Nanobody variants against a Pseudoxanthomonas acyl carrier protein

Target, acyl carrier protein from Pseudoxanthomonas: MPQKQQIKEFILQNFLFSDDPSAVGDQDSLIQGGIIDSTGIHELVFFLEDAFKLQIAAEEMTPANFDTIQTVDAFVSRKLAVAV

Starting nanobody: QVQLVESGGALVQPGGSLRLSCAASGFISSIYSMRWYRQAPGKEREWVAAIGIGFGRTTYEDSVKGRFTISRDDARNTVYLQMNSLKPEDTAVYYCAADVRLPSDDGNGMTLYDHWGQGTQVTVSS

The two are predicted to dock like this:
């Protein structure tokens, strides 16, 4: 399954309790929209670390990296590019 | 089908300590994190602590930071909650939950679900 689709499905199922892809757009703010709070950021990090075998530092857990599906996907891609 | 069994709940005095255990069995390879929740009488269930399976990242609810420690023994598939400096406000049934991720039946997605143990009673009273 494509990387961004996995991220989107997690957000839909875990935070929105939905199977409808239109319930959230890829550029919709997850934080401002109330979909993810500080606890939700940690839940998303647990998923990303398991699904993509990444280690995410506390200082990387920022709105710039996590506010939209698109920015989460870009962040995961950057982490995978430096992992060996 | 994951099975979770909590143990270690007891009556303790304020300031005391307890260690809770959550033993996981069954189809455990799909678990990506484990959590502790608690529910006091007349209150909603609240999250307490969580641990990620991959790298062991831990996170805590603010009222228990510095007093509670979540840990995992991979060899026994068991998660622990070490509770120190216990207060009457910590009195609750403590539940363990496992977060599971599986491929969906059609192979085009994933299915997320959580599995819960039966709970173990912790009572902090003089």
């Amino acid at each position: 399954m494509p990387q961004k689709q996995q991220i989107k499905e997690f957000i839909l199922q875990n935070f929105l309790f939905s199977d409808d892809p239109s319930a959230v757009g890829d550029q919709d703010s997850l934080i401002q929209g109330g979909i993810i709070d500080s606890t939700g950021i940690h839940e998303l990090v647990f998923f990303l670390e398991d699904a993509f075998k990444l280690q995410i530092a506390a200082e990387e857990m920022t709105p710039a990296n996590f506010d939209t599906i698109q920015t989460v996907d870009a962040f995961v891609s950057r982490k995978l590019a430096v992992a060996v | 089908q994951v099975q979770l069994v909590e143990s270690g709940g007891a009556l303790v005095q304020p300031g005391g300590s307890l260690r809770l255990s959550c033993a996981a069995s069954g189809f455990i390879s799909s678990i990506y994190s484990m959590r502790w929740y608690r529910q006091a009488p007349g209150k909603e269930r609240e999250w307490v602590a969580a641990i990620g399976i991959g790298f062991g990242r831990t996170t805590y609810e603010d009222s228990v930071k510095g007093r509670f420690t979540i840990s995992r023994d991979d060899a026994r598939n068991t998660v622990y909650l070490q509770m120190n400096s216990l207060k009457p406000e910590d009195t609750a049934v403590y539940y363990c939950a496992a977060d599971v991720r599986l491929p969906s039946d059609d192979g085009n997605g994933m299915t997320l679900y959580d599995h819960w143990g039966q709970g173990t009673q912790v009572t902090v009273s003089s």

The site is mostly helical, with target Phe10, Phe46 and Phe47 forming an aromatic surface alongside acidic Glu9, Glu43, Glu49 and Asp50. A target loop from Lys53 onward borders it. Numbering is sequential along each chain and follows no antibody scheme.

All structures and outcomes here are computed, and none is measured. Each mutant is made from, and compared with, the running best, initially the starting nanobody.

Mutant 1. Introduced into CDR2, arginine 57 to alanine is a predicted setback for binding. The arginine lies against target Val45 and Phe46, forms a salt bridge with Glu49 and hydrogen-bonds to the Ile56 backbone. Alanine has neither the reach nor the charge for this, and the mutant cannot be placed reliably on the target.

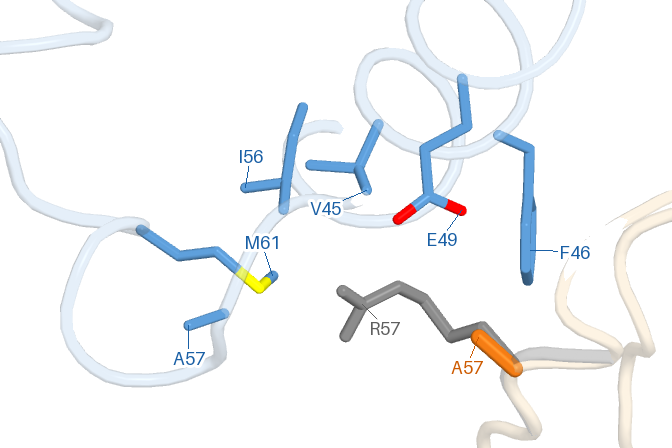
Arginine 57 (gray) to alanine (orange), overlaid on the earlier pose, with target Val45, Phe46, Glu49 and Ile56 in blue. Throughout, dashed lines are the polar contacts of just the one model drawn; the discussion ignores those that don't recur across predictions.

Mutant 2. The binder is altered by leucine 112 to glycine in CDR3, and its predicted grip loosens. The leucine rests on target Phe10 and Gln13, with a backbone hydrogen bond to Gln13. The mutant's pose is uncertain, but losing nonpolar cover over Phe10 is a plausible cost.

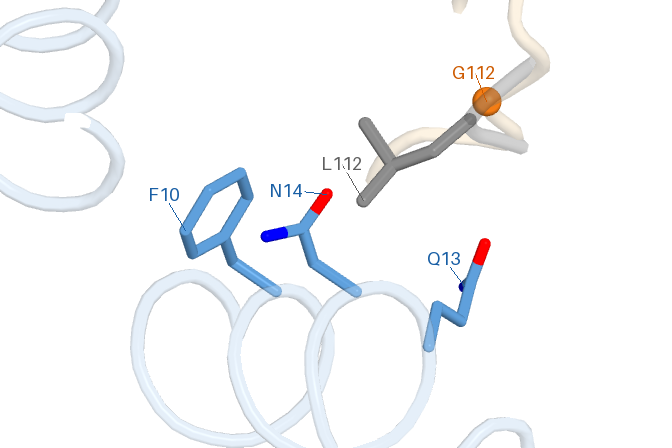
Leucine 112 to glycine, overlaid on the earlier pose, with target Phe10, Gln13 and Asn14.

Mutant 3. Next is glycine 52 to methionine in CDR2. Predicted call: reduces binding. The glycine only grazes target Phe46, and the mutant finds no dependable pose. There may be too little room here for a long side chain.

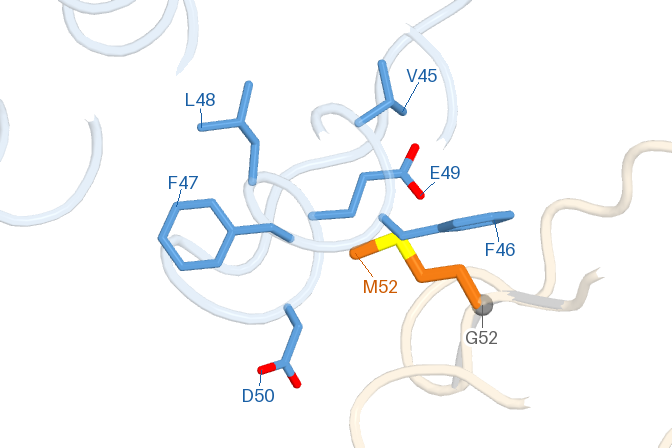
Glycine 52 to methionine, overlaid on the earlier pose, with target Phe46, Glu49 and Asp50.

Mutant 4. With methionine 110 to tyrosine in CDR3, the complex is predicted to be tighter than with the running best. Both residues contact target Gln6, Glu9, Phe10 and Phe47 and bond to Gln13 through their own backbone. Tyrosine gives up a backbone bond to Glu9 but adds hydrogen bonds to the main chain of Gln6 and Phe10. A ring with a polar tip seems to suit this spot, and the mutation is carried forward.

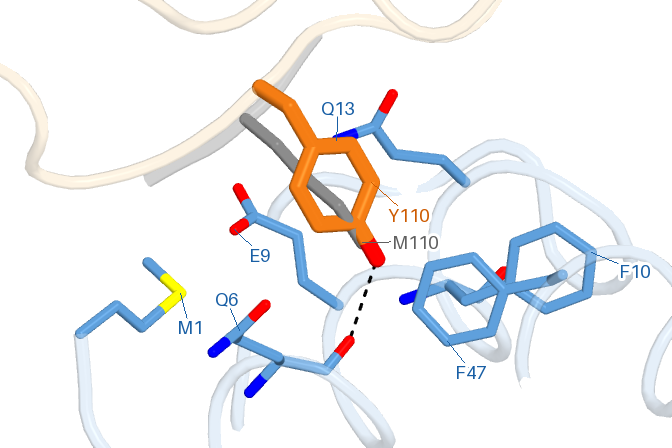
Methionine 110 to tyrosine, with target Gln6, Glu9, Phe10, Gln13 and Phe47.

Mutant 5. Introduced into CDR2, glycine 54 to serine is a predicted improvement. The glycine has no lasting contact, whereas serine sits against target Asp50 and hydrogen-bonds to it and to Lys53. A hydroxyl can both donate and accept, which probably suits neighbours of opposite charge. Ser54 joins Tyr110 in the running best.

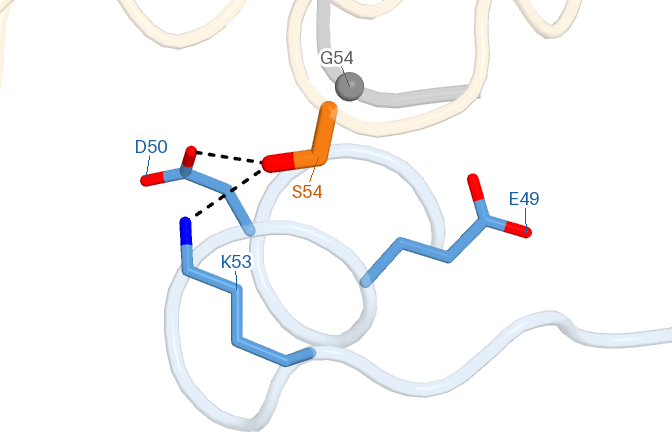
Glycine 54 to serine, with target Glu49, Asp50 and Lys53.

Mutant 6. The binder is altered by arginine 57 to tyrosine, and its modelled grip loosens greatly. No reliable pose emerges. A ring could in principle cover target Val45 and Phe46, but it cannot replace the salt bridge to Glu49.

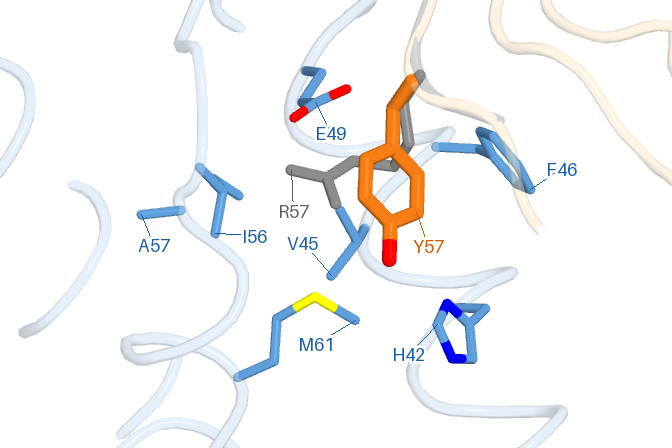
Arginine 57 to tyrosine, overlaid on the earlier pose, with target Val45, Phe46 and Glu49.

Mutant 7. For tyrosine 110 to glycine, the predicted call is much weaker binding. The backbone bond to target Gln13 survives, but the contacts with Gln6, Glu9, Phe10 and Phe47 vanish. Binder Leu112 also leaves target Asn14, and a new contact between binder Trp47 and target Thr39 evidently does not compensate.

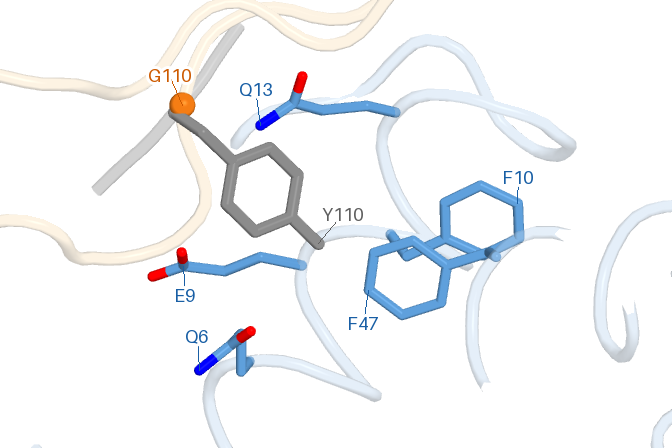
Tyrosine 110 to glycine, with target Gln6, Glu9, Phe10, Gln13 and Phe47.

Mutant 8. The complex bearing arginine 57 to isoleucine is expected to be far looser than with the running best. Its geometry is unresolved. Isoleucine is nonpolar and branched, and its side chain offers nothing to bond with target Glu49 or the Ile56 backbone.

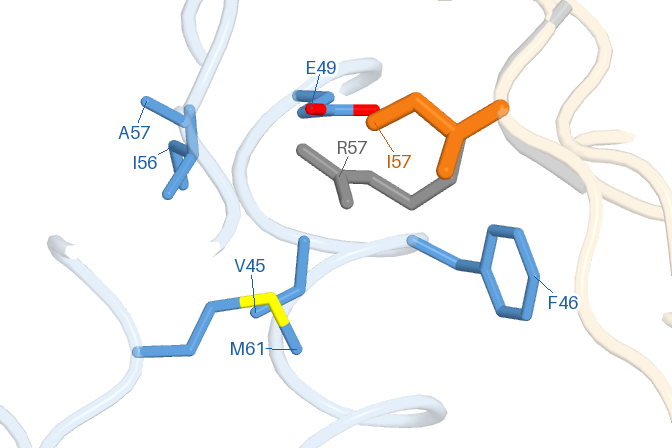
Arginine 57 to isoleucine, overlaid on the earlier pose, with target Phe46, Glu49 and Ile56.

Mutant 9. Introduced into CDR1, tyrosine 32 to lysine is a large predicted setback. The tyrosine nestles against target Phe46, Phe47 and Asp50, while the mutant has no trustworthy placement. Lysine might pair with the aspartate, but it is probably a poor partner for the aromatic rings.

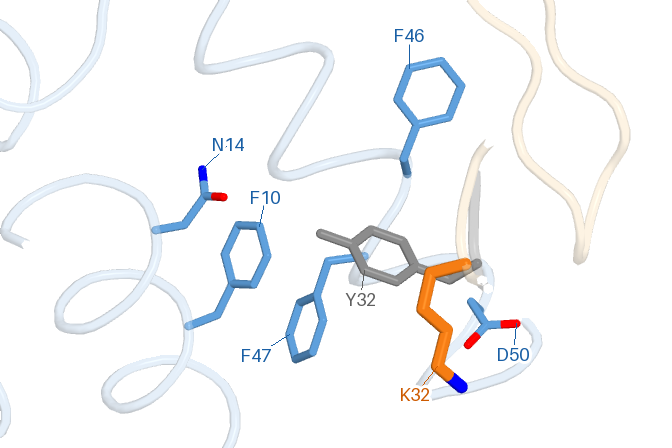
Tyrosine 32 to lysine, overlaid on the earlier pose, with target Phe46, Phe47 and Asp50.

Mutant 10. The binder is altered by glycine 109 to leucine in CDR3, and its computed grip is much looser. Glycine just brushes target Met1, whereas leucine meets Gln6 and Glu9 and makes a backbone bond to Glu9. Elsewhere, binder Ser54 loses its bond to target Lys53, and binder Arg57 and Leu112 lose packing against target Glu49 and Asn14, respectively. The added bulk may shift the whole binder, outweighing the local gain.

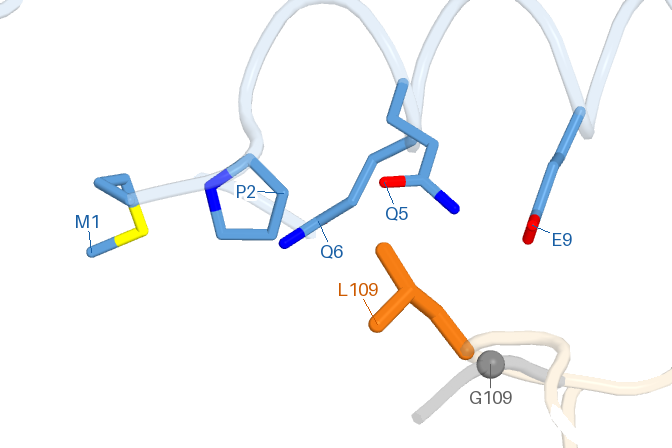
Glycine 109 to leucine, with target Met1, Gln6 and Glu9.

Mutant 11. Next is tyrosine 32 to proline. Predicted call: sharply reduces binding. The mutant settles into no clear pose. Proline removes the aromatic ring that meets target Phe46 and Phe47, and it may also distort CDR1.

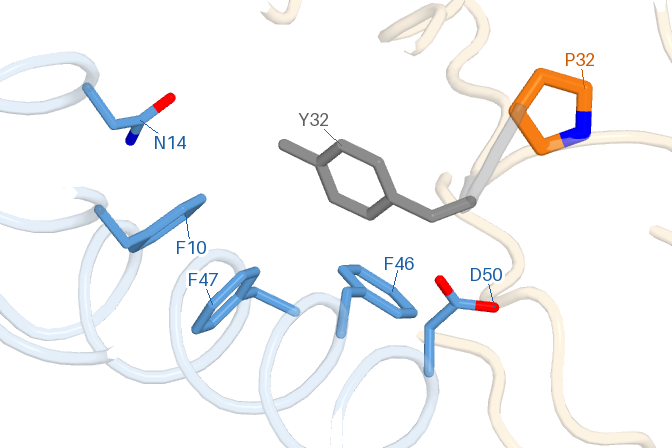
Tyrosine 32 to proline, overlaid on the earlier pose, with target Phe46, Phe47 and Asp50.

Mutant 12. With tyrosine 32 to phenylalanine, the complex is predicted to be far looser than with the running best. The ring keeps target Phe46, Phe47 and Asp50 and adds Phe10, while binder Ser54 stops packing against target Asp50. The hydroxyl appears to matter, though these contacts do not explain so large a drop.

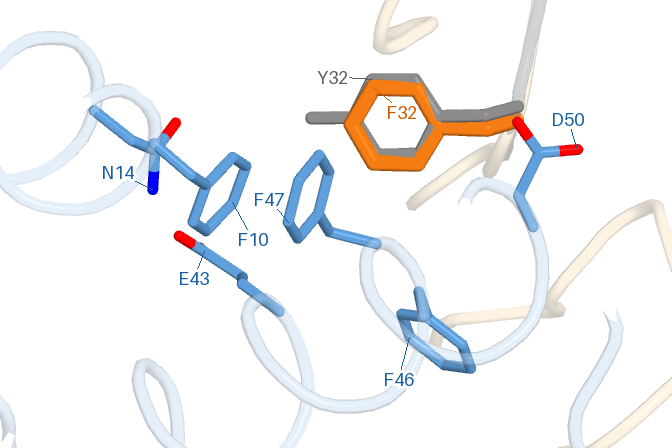
Tyrosine 32 to phenylalanine, with target Phe10, Phe46, Phe47 and Asp50.

Mutant 13. Introduced into this binder, arginine 57 to methionine is a major predicted setback. The binding arrangement is uncertain. Methionine is long and flexible but uncharged, suggesting that arginine's bonds to target Glu49 and Ile56 matter beyond its packing.

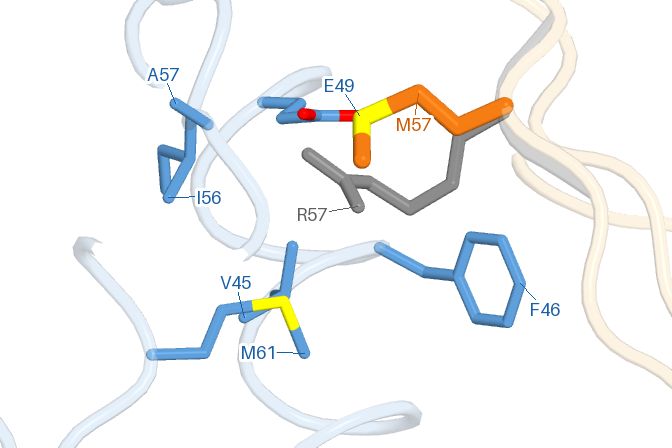
Arginine 57 to methionine, overlaid on the earlier pose, with target Val45, Glu49 and Ile56.

Mutant 14. The binder is altered by tyrosine 32 to alanine, and its predicted grip weakens greatly. No convincing pose remains. A methyl group presumably cannot span target Phe46, Phe47 and Asp50 as tyrosine does.

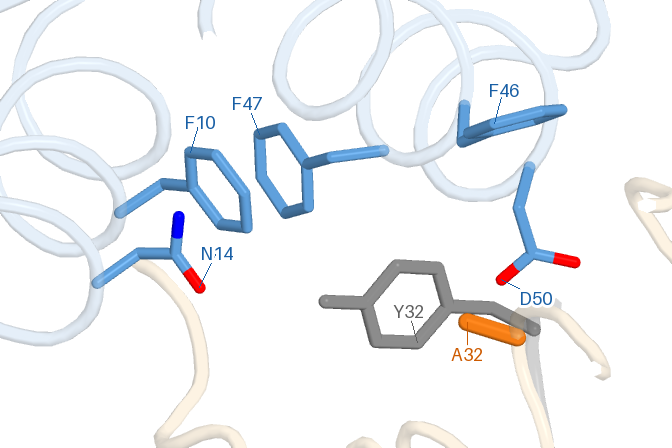
Tyrosine 32 to alanine, overlaid on the earlier pose, with target Phe46, Phe47 and Asp50.

Mutant 15. For serine 54 to aspartate, the predicted call is reduced binding. Aspartate trades serine's hydrogen bonds for a salt bridge with target Lys53, but puts negative charge beside Asp50. Binder Thr59 gains a hydrogen bond to target His42, while binder Arg57 loses packing against target Glu49. The repulsion probably helps outweigh the gains.

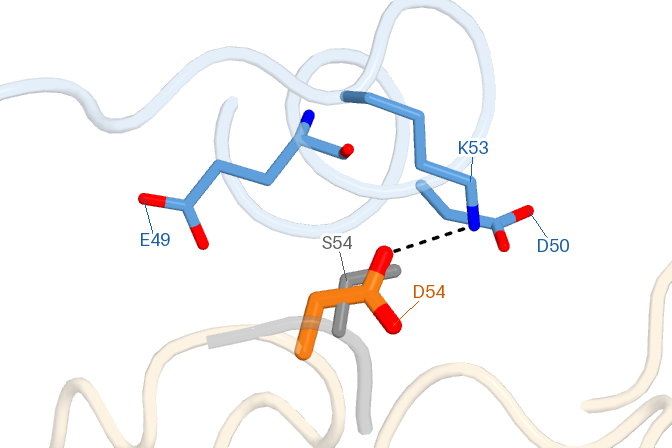
Serine 54 to aspartate, with target Glu49, Asp50 and Lys53.

Mutant 16. The complex bearing tyrosine 110 to tryptophan is expected to be much looser than with the running best. Tryptophan still touches target Gln6 and Phe47 and keeps the backbone bond to Gln13. It loses the packing with Glu9 and Phe10 and tyrosine's bonds to the target main chain. Binder Arg57 and Leu112 also lose packing against target Glu49 and Asn14, respectively, so the larger ring seems to fit poorly.

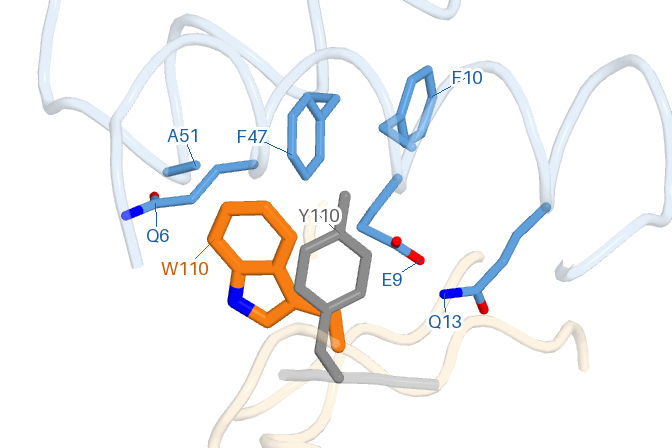
Tyrosine 110 to tryptophan, with target Gln6, Glu9, Phe10 and Phe47.

Mutant 17. Introduced into CDR3, aspartate 99 to lysine is a predicted improvement. The aspartate makes no persistent contact, and lysine only skims target Asn14 and Glu43. However, binder Arg35 regains its salt bridge with target Glu43, seen at the start but absent from the running best. The benefit may be indirect, from replacing a negative charge with a positive one near an acidic surface. The mutation is kept.

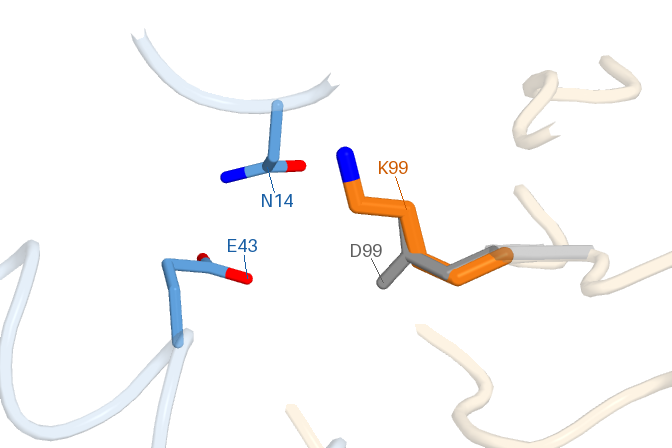
Aspartate 99 to lysine, with target Asn14 and Glu43.

The overall best is mutant 17, which combines Ser54, Lys99 and Tyr110. It is predicted to bind far better than the start, with moderate confidence in the modelled interface.

Final nanobody: QVQLVESGGALVQPGGSLRLSCAASGFISSIYSMRWYRQAPGKEREWVAAIGISFGRTTYEDSVKGRFTISRDDARNTVYLQMNSLKPEDTAVYYCAAKVRLPSDDGNGYTLYDHWGQGTQVTVSS

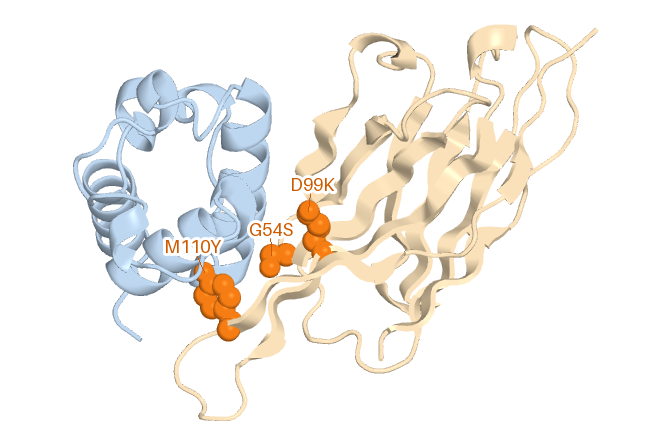
The final complex, target pale blue and binder pale orange, with the changed side chains Ser54, Lys99 and Tyr110 as orange spheres.

The predictions favor a binder that covers the target's aromatic surface and meets the surrounding acids with positive charge. Tyrosine is preferred at binder position 32, over target Phe46 and Phe47, and at 110, where it combines packing with bonds to the target backbone. Binder Leu112 covers target Phe10, and binder Arg57 reaches target Glu49 and Ile56. A small, neutral hydroxyl suits position 54, and lysine is preferred to aspartate at 99. Binder Arg35 and Arg101 pair with target Glu43 and Asp50, and binder Phe55 lies along the target loop, though no mutant tests these.

The predictions argue against bulk at binder glycines 52 and 109, negative charge beside target Asp50, and stripping the side chains from binder positions 110 or 112. They also disfavor uncharged replacements for Arg57, and even close aromatic substitutes for Tyr32 and Tyr110.